# Fitting an antibody to an acyl carrier protein

Picture a phenylalanine on the face of a helix, a flat, oily ring with acidic neighbours. That is the landmark of our site on an acyl carrier protein from Pseudomonadota, and our binder is an antibody Fv, made of a VH and a VL domain. Every structure and binding effect here is a computed prediction, and none is an experimental result.

Here is the target: MSHDTQDLEQEILDVLFERLSKFPVKSGALTAETSLVADMSLDSVNMMELLMEVEDTFDVSFPLNMMANVDTVQNLADQIKLLVEKKS

And here is the starting antibody: VH: DVQLQESGPSLVKPSQTLSLTCSVTGDSRYLVFVSWIRKFPGNRLEYMGFVTKKNKTGYNPSLKSRISITRDTSKNQYYLDLNSVTTEDTATYYCANENSGYWGQGTLVTVSA VL: DIVLTQSPATLSVTPGNSVSLSCRASQSIGSALHWYQQKSHESPRLLIKYAAIRSSGIPSRFSGSGSGTDFTLSINSVETEDFGMYFCQQLYLDHSTFGGGTKLEIK

Predicted structure:
Amino acid sequence: MSHDTQDLEQEILDVLFERLSKFPVKSGALTAETSLVADMSLDSVNMMELLMEVEDTFDVSFPLNMMANVDTVQNLADQIKLLVEKKS
Amino acid sequence: DVQLQESGPSLVKPSQTLSLTCSVTGDSRYLVFVSWIRKFPGNRLEYMGFVTKKNKTGYNPSLKSRISITRDTSKNQYYLDLNSVTTEDTATYYCANENSGYWGQGTLVTVSA
Amino acid sequence: DIVLTQSPATLSVTPGNSVSLSCRASQSIGSALHWYQQKSHESPRLLIKYAAIRSSGIPSRFSGSGSGTDFTLSINSVETEDFGMYFCQQLYLDHSTFGGGTKLEIK
């Protein structure tokens, strides 16, 4: 059970990277530390599409107010992980 | 951890259908998709296609007329069917999840009269 | 289809030296590129995902760089276990493609 939490984080990151890798990064490489706003060219439509893919993949409902806690890819993954773990 | 294992015939005659199974074991709750990839003699890799756990598929256009990739949710198995094979389909066939880096060990299929 | 062109086709190197392998895409693919190593009779081993993210358990002598159309796999201080085939794969389209490979061999 404890190793499922570590595997879950990596699976979430891989889903996020798969979607984000199709967009340009302003500087540096795409990593978990990449800022979704500052480093990526994501508009509000792209962000909603990303969140919809996450919701469908993991069968969760992502409250938009949780985006206030999100700057980096890792921050978003952490919020998704909390939702998936709470559901189980 | 997730493990993938290919199974099926090692010898198929030309014009027949090649049918392979990928069996998935371990914690596959978050395995989003399975892909089929083959390696020809001479070390050339060819992506064949994928199926997601939501049954979305995508196929290599060169194979689209004769390939089908499906899954059985109750058995945690993924299937490759390749119709009308020729000797040029002789290859080692892999099932994989590229995001996680999980690959089966591969199964050599020879197409020969 | 997105064509990935790997160069050189064969790279001969003395262990201890560093090398760079090239993968060039026929159109921009952002960062949607994986690098694999494959030794004889083994399954491909994922080295680098999404252009620059080292896969779990991969030694730090392997690194990836690039975005758009030009990508590089770098191996610092090549070791004898590093010889084999190296492939790039684009994951930009639902229909993925592989490069033709670079054979890394002992000089």
């Amino acid at each position: 059970m404890s190793h499922d939490t570590q595997d879950l984080e990596q699976e979430i990151l891989d889903v996020l990277f798969e979607r984000l890798s199709k967009f340009p990064v302003k500087s540096g490489a795409l990593t978990a530390e990449t800022s979704l706003v500052a480093d990526m060219s994501l508009d509000s439509v792209n962000m909603m599409e990303l969140l919809m893919e996450v919701e469908d993949t993991f069968d969760v409902s992502f409250p938009l107010n949780m985006m206030a806690n999100v700057d980096t890819v890792q921050n978003l993954a952490d919020q998704i992980k909390l939702l998936v773990e709470k559901k189980s | 951890d997730v493990q993938l294992q290919e199974s099926g015939p090692s010898l198929v005659k030309p014009s027949q259908t090649l049918s392979l199974t990928c069996s998935v074991t371990g914690d596959s709750r978050y395995l989003v998709f399975v892909s089929w990839i083959r390696k020809f003699p001479g070390n050339r890799l060819e992506y064949m296609g994928f199926v997601t756990k939501k049954n979305k598929t995508g196929y290599n256009p060169s194979l689209k007329s004769r390939i089908s990739i499906t899954r059985d949710t109750s058995k945690n198995q993924y299937y490759l069917d390749l119709n009308s094979v020729t000797t040029e389909d002789t290859a080692t066939y892999y099932c994989a999840n590229e995001n996680s880096g999980y690959w089966g060990q591969g199964t050599l299929v020879t197409v020969s009269a | 289809d997105i064509v990935l062109t790997q160069s050189p086709a064969t790279l001969s190197v003395t262990p201890g030296n560093s090398v760079s392998l090239s993968c060039r895409a026929s159109q921009s693919i952002g960062s949607a590129l994986h690098w694999y190593q494959q030794k004889s009779h083994e399954s491909p081993r994922l080295l680098i995902k999404y252009a620059a993210i080292r896969s779990s358990g991969i030694p730090s002598r392997f690194s990836g760089s690039g975005s758009g159309t030009d990508f590089t796999l770098s191996i610092n201080s090549v070791e004898t276990e590093d010889f084999g085939m190296y492939f790039c794969q684009q994951l930009y389209l639902d229909h993925s493609t592989f490069g033709g490979g670079t054979k890394l061999e002992i000089k």

Numbering runs sequentially along each chain, with no antibody scheme. Antibody residues carry a VH or VL label, and unlabelled residues belong to the target.

Our landmark is Phe17. Its helix also presents Asp7, Glu11, Asp14 and Glu18, then ends at Ser21 and Lys22, where a loop takes over. At the start, VH sits toward the beginning of this helix and reaches a second one around Thr57, while VL covers the stretch from Asp14 to Lys22. We compare each candidate with the baseline, the best design so far.

## 1. VH position 30

We begin by changing VH tyrosine 30 to arginine, in CDR-H1, and the candidate scores far below the baseline. The tyrosine lies against Leu8, Glu11 and Val84. With arginine, the antibody has no reliable placement, so there are no new contacts to read. A positive charge might seem to suit Glu11, but this baseline may depend on the ring covering the hydrophobic residues beside it.

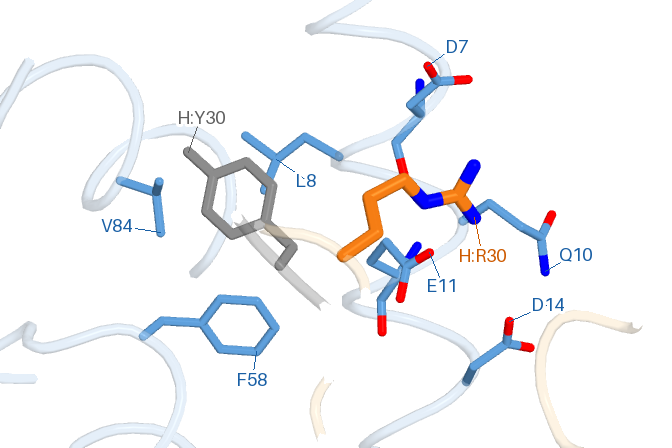
VH tyrosine 30 to arginine, overlaid on the baseline pose near Leu8, Glu11 and Val84, with the old side chain gray, the new one orange and target residues blue. Here and below, any dashes link polar atoms that lie close in one sampled model; the text counts only contacts that most of the models share.

## 2. VL position 91

With VL leucine 91 changed to threonine, in CDR-L3, predicted binding is improved. Both side chains only graze Glu18 and Lys22. The new contact appears elsewhere, as VL Ser31 settles against Leu30. Perhaps the smaller residue lets neighbouring loops adjust, though its own contacts offer no explanation. This becomes the baseline.

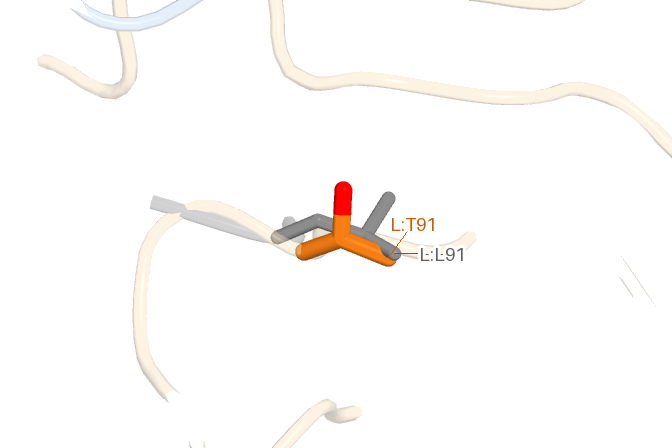
VL leucine 91 to threonine, with no target residue near enough to be drawn.

## 3. VL position 53

Changing VL isoleucine 53 to methionine, in CDR-L2, leaves predicted binding essentially unchanged. Isoleucine rests on Phe17, and the longer methionine reaches Leu30 as well. Meanwhile VL Ser31 loses its hold on Leu30, so this looks like an even trade. We keep isoleucine.

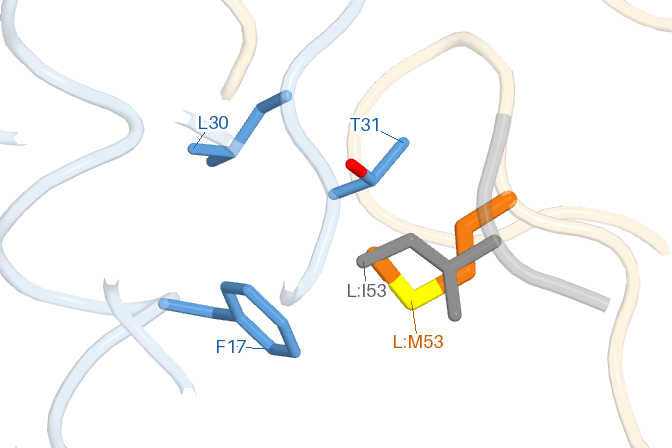
VL isoleucine 53 to methionine, beside Phe17, Leu30 and Thr31.

## 4. VH position 30 and VL positions 50 and 92

Now we change VH tyrosine 30 to phenylalanine, VL tyrosine 50 to lysine and VL tyrosine 92 to phenylalanine. The candidate ranks far worse. No dependable pose emerges, and we leave it behind.

In the baseline, VH Tyr30 covers the Leu8 patch and VL Tyr92 leans on Lys22. VL Tyr50 spans Phe17, Glu18 and Ser21 and hydrogen-bonds to the backbone of Asp14. Lysine removes that ring, the most drastic chemical change here, but we cannot separate its effect from the loss of the other tyrosines' hydroxyls.

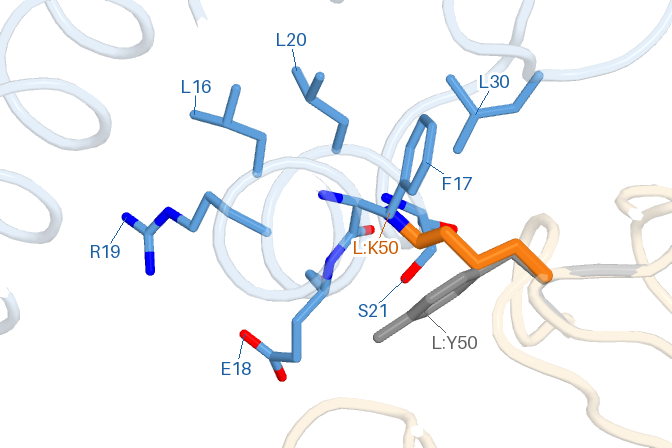
VL tyrosine 50 to lysine, overlaid on the baseline pose near Phe17, Glu18 and Ser21.

## 5. VH position 99

A candidate taking VH asparagine 99 to leucine, in CDR-H3, is predicted to bind more weakly. Either residue only brushes Asp14, so the contacts say little about why. In this setting, leucine may give up polarity without finding any packing in return. The baseline stands.

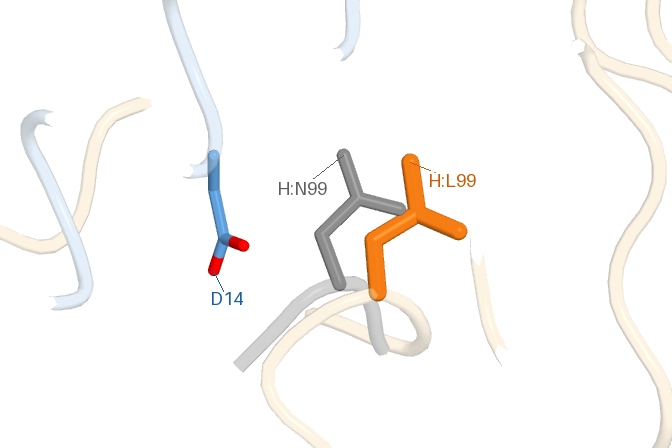
VH asparagine 99 to leucine, next to Asp14.

## 6. VL position 31

When we change VL serine 31 to asparagine, in CDR-L1, predicted binding is sharply reduced. Serine nestles against Ser21 and Leu30, and its backbone hydrogen-bonds to the backbone of Ser21. With asparagine, the docking becomes uncertain. Backbone pairing requires a close approach, which I suspect a compact side chain makes easier. Serine stays.

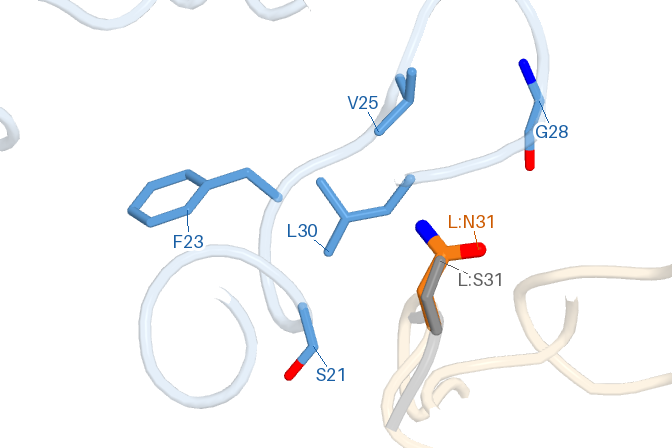
VL serine 31 to asparagine, near Ser21, Phe23, Val25 and Leu30.

## 7. VH position 100

Next comes VH serine 100 to arginine, in CDR-H3, which scores above the baseline. Serine offers a hydrogen bond to Glu11. Arginine lies along Asp7 and Gln10 and forms salt bridges with Asp7 and Glu11. A long, positive side chain is a natural match for this acidic stretch, and that probably outweighs a new like-charge approach between VH Asp27 and Asp7. We carry the arginine forward.

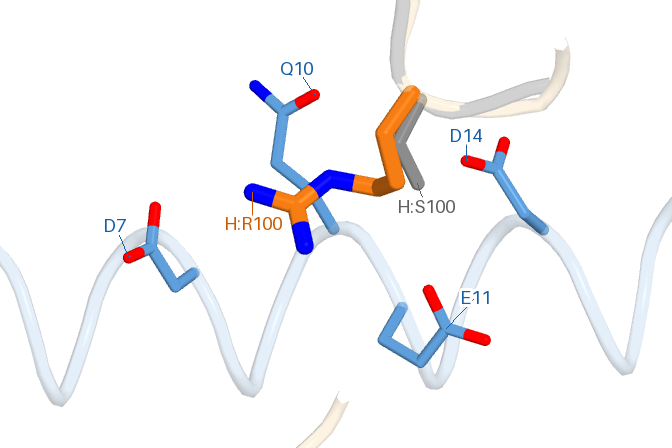
VH serine 100 to arginine, among Asp7, Gln10, Glu11 and Asp14.

## 8. VH position 99 and VL positions 30 and 53

Here we combine VH asparagine 99 to leucine, VL glycine 30 to tyrosine and VL isoleucine 53 to methionine. The candidate is predicted to bind more tightly, and all three mutations enter the baseline.

Where glycine scarcely meets Ser21, VL Tyr30 spreads over Lys22, Phe23 and Pro24, surfaces well suited to a ring. VL Met53 again adds Leu30, while VH Leu99 makes lighter contact with Asp14 than asparagine does.

The surroundings shift too. VL Ala32 gains a backbone hydrogen bond with Ser21, VH Tyr30 reaches Phe58, and VH Asp27 is no longer close to Asp7, though VH Val32 loses Glu11 and Thr57. The new tyrosine is a tempting explanation, since neither partner helps alone on an earlier baseline, but the gain belongs to the group.

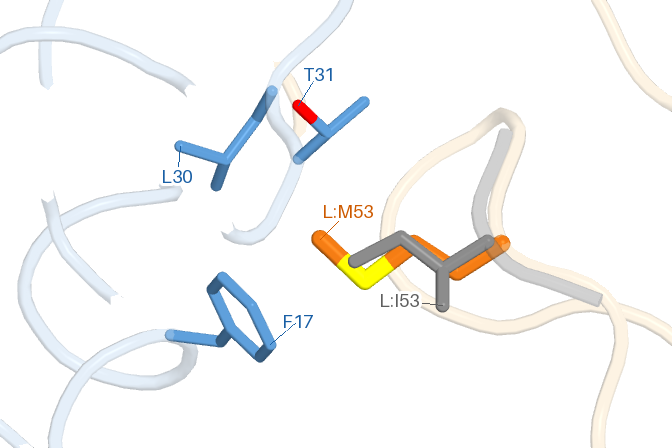
VL isoleucine 53 to methionine, shown with Phe17, Leu30 and Thr31.

## 9. VL positions 31, 32 and 50

This candidate changes VL serine 31 to arginine, VL alanine 32 to glutamine and VL tyrosine 50 to phenylalanine, and it falls far below the baseline. Its position on the target cannot be trusted, and we discard it.

Both small residues pair with the backbone of Ser21, and longer side chains could disturb that approach. Phenylalanine keeps the ring of VL Tyr50 but lacks its hydroxyl, and the tyrosine in this baseline hydrogen-bonds to the backbone of Glu18. Any of these changes could contribute.

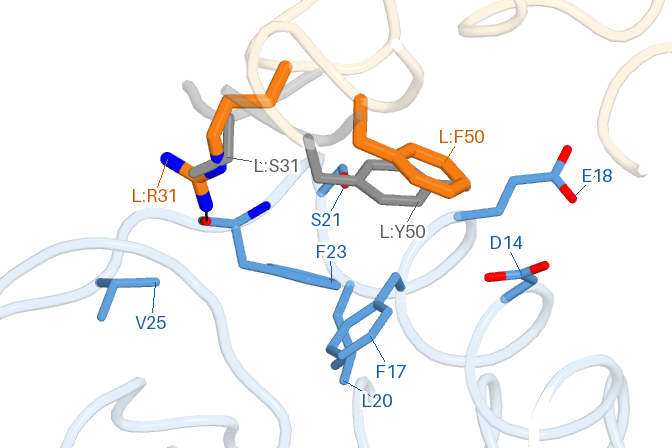
VL serine 31 to arginine and VL tyrosine 50 to phenylalanine, around Phe17, Glu18, Ser21 and Phe23.

## 10. VH positions 27 and 30 and VL position 30

We now change VH aspartate 27 to lysine, VH tyrosine 30 to arginine and VL tyrosine 30 to glutamine. The result ranks about level with the baseline, which we retain.

VH position 27 has no lasting target contact either way. VH Arg30 gives up the tyrosine's packing on Leu8, Glu11 and Phe58, and VH Arg100 loses its salt bridge to Glu11. VL Gln30 still covers Lys22, Phe23 and Pro24, so those contacts do not require a ring.

Notice that the mutation so costly in candidate 1 is tolerated in this company. The interface may now be better supported elsewhere, or added positive charge may compensate near an acidic target.

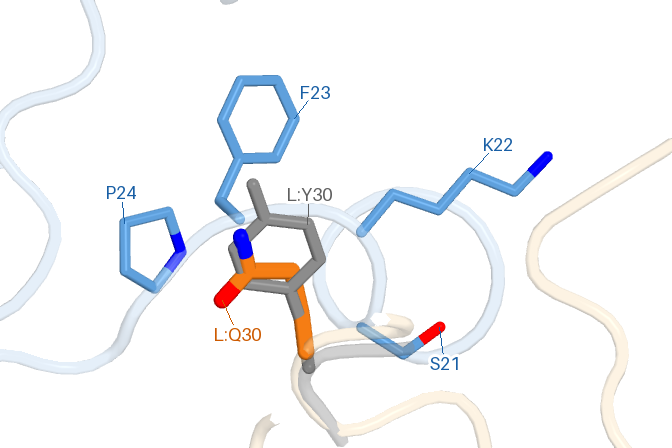
VL tyrosine 30 to glutamine, against Ser21, Lys22, Phe23 and Pro24.

## 11. VL position 49

Take VL lysine 49 to arginine, in the framework, and the candidate ranks worse. Both residues form a salt bridge with Asp14. With arginine, VL Met53 picks up Thr31, but VL Ala32 loses its backbone bond to Ser21. The broader charged tip may nudge VL out of position, so we keep lysine.

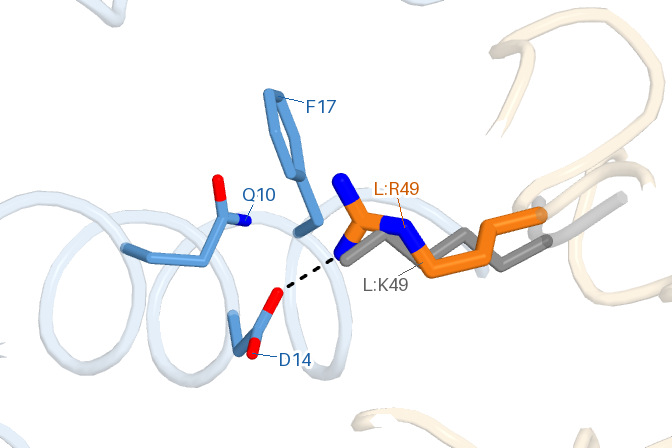
VL lysine 49 to arginine, near Gln10, Asp14 and Phe17.

## 12. VH position 29

For VH arginine 29 to lysine, in CDR-H1, predicted binding holds steady. The arginine bridges to Asp4 in the starting design, but by now neither it nor lysine touches the target consistently. The swap preserves charge and probably has little to disturb. The baseline keeps arginine.

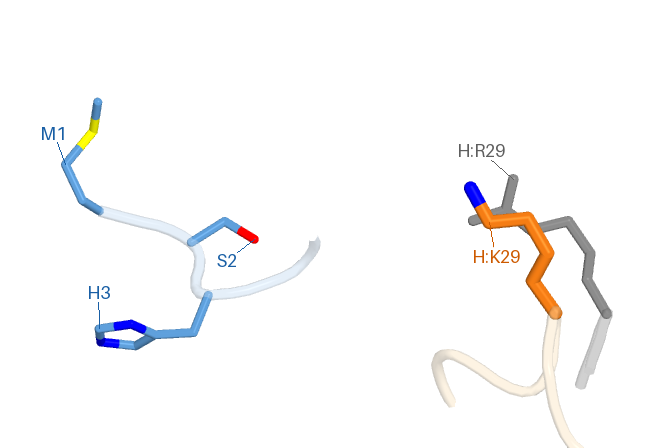
VH arginine 29 to lysine, near Met1, Ser2 and His3.

## 13. VH position 98 and VL positions 29 and 53

We change VH glutamate 98 to methionine, VL isoleucine 29 to valine and VL methionine 53 back to isoleucine. Together they score above the baseline and replace it.

VH position 98 has no stable target contact before or after, and VL position 29 only skims Ser21 in both. VL Ile53 keeps Phe17 and releases Leu30. The gains are in CDR-H3, where VH Leu99 now packs against Asp14 and Glu18, and VH Arg100 against Gln10. Removing a negative charge may help that loop settle on an acidic helix, but no candidate tests this alone.

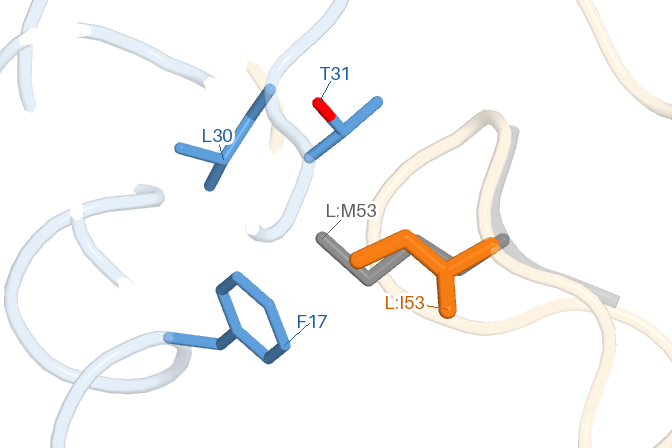
VL methionine 53 to isoleucine, alongside Phe17, Leu30 and Thr31.

## 14. VL position 92

Predicted binding is greatly reduced by VL tyrosine 92 to glycine, in CDR-L3. The tyrosine packs against Lys22, which glycine hardly reaches. A ring can cover the hydrocarbon stem of a lysine, and glycine removes that cover while possibly loosening the loop. Tyrosine remains.

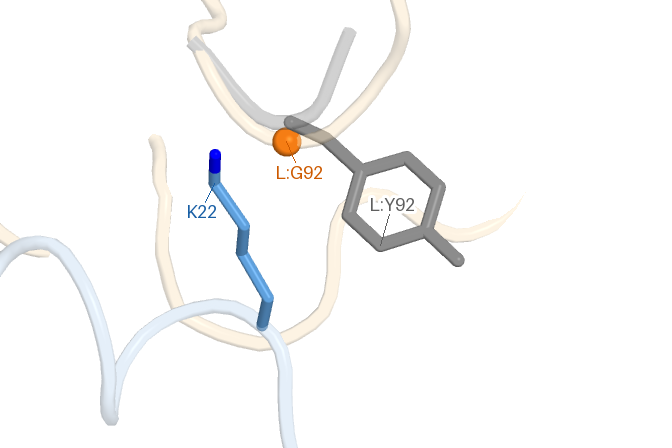
VL tyrosine 92 to glycine, beside Lys22.

## 15. VL position 31

With VL serine 31 changed to tryptophan, the candidate is predicted to bind more weakly. Tryptophan preserves the backbone bond to Ser21 and the packing on Ser21 and Leu30. It adds Val25, Ala29 and a hydrogen bond to the backbone of Phe23, while VH Lys54 gains packing on Asp56.

These extra contacts do not explain the decline. A large residue can evidently be accommodated here, though perhaps with some strain. We stay with serine.

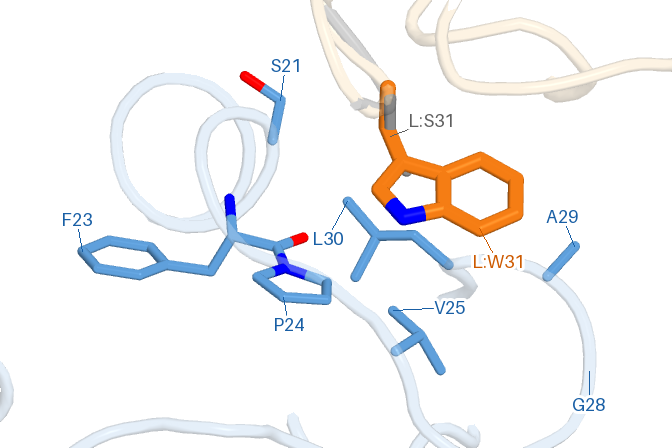
VL serine 31 to tryptophan, among Ser21, Phe23, Val25, Ala29 and Leu30.

## What this target wants

The best design is candidate 13, which ranks far better than the start and has a confidently predicted interface. It carries VH Met98, Leu99 and Arg100, with VL Val29, Tyr30 and Thr91.

Here is its sequence: VH: DVQLQESGPSLVKPSQTLSLTCSVTGDSRYLVFVSWIRKFPGNRLEYMGFVTKKNKTGYNPSLKSRISITRDTSKNQYYLDLNSVTTEDTATYYCANMLRGYWGQGTLVTVSA VL: DIVLTQSPATLSVTPGNSVSLSCRASQSVYSALHWYQQKSHESPRLLIKYAAIRSSGIPSRFSGSGSGTDFTLSINSVETEDFGMYFCQQTYLDHSTFGGGTKLEIK

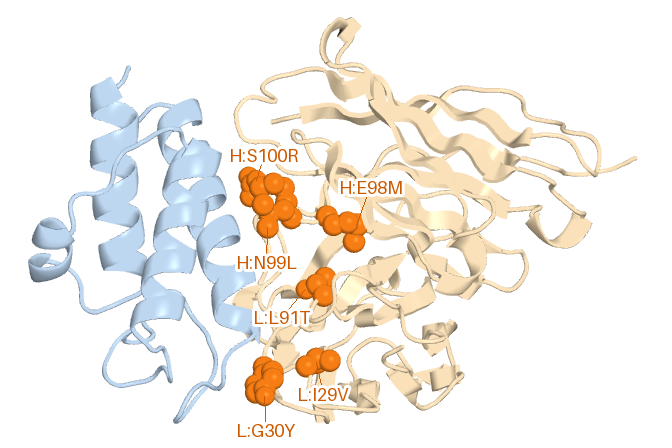
The final complex, with the target pale blue, the antibody pale orange and side chains that differ from the start as orange spheres.

Along the acidic helix, the predictions favor well-placed positive charges. VH Arg100 ends up bridging Glu11 and Asp14, and VL Lys49 also meets Asp14, where lysine is preferred to arginine.

Around Phe17 and the end of the helix, they favor broad or hydrophobic side chains. VL Tyr50 spans Phe17, Glu18 and Ser21, although it is never tested alone. VL position 53 accepts isoleucine or methionine, VL Tyr92 covers Lys22, and VL Tyr30 extends onto Phe23 and Pro24, which glutamine can also reach. On the other side, VH Tyr30 covers Leu8, Glu11, Thr57 and Phe58, with an importance that seems to depend on the rest of the design.

At Ser21, the predictions favor small residues, with VL Ser31 and VL Ala32 pairing backbone to backbone. They argue against enlarging VL Ser31, stripping the side chain from VL Tyr92, or assuming that extra contacts alone will improve a design.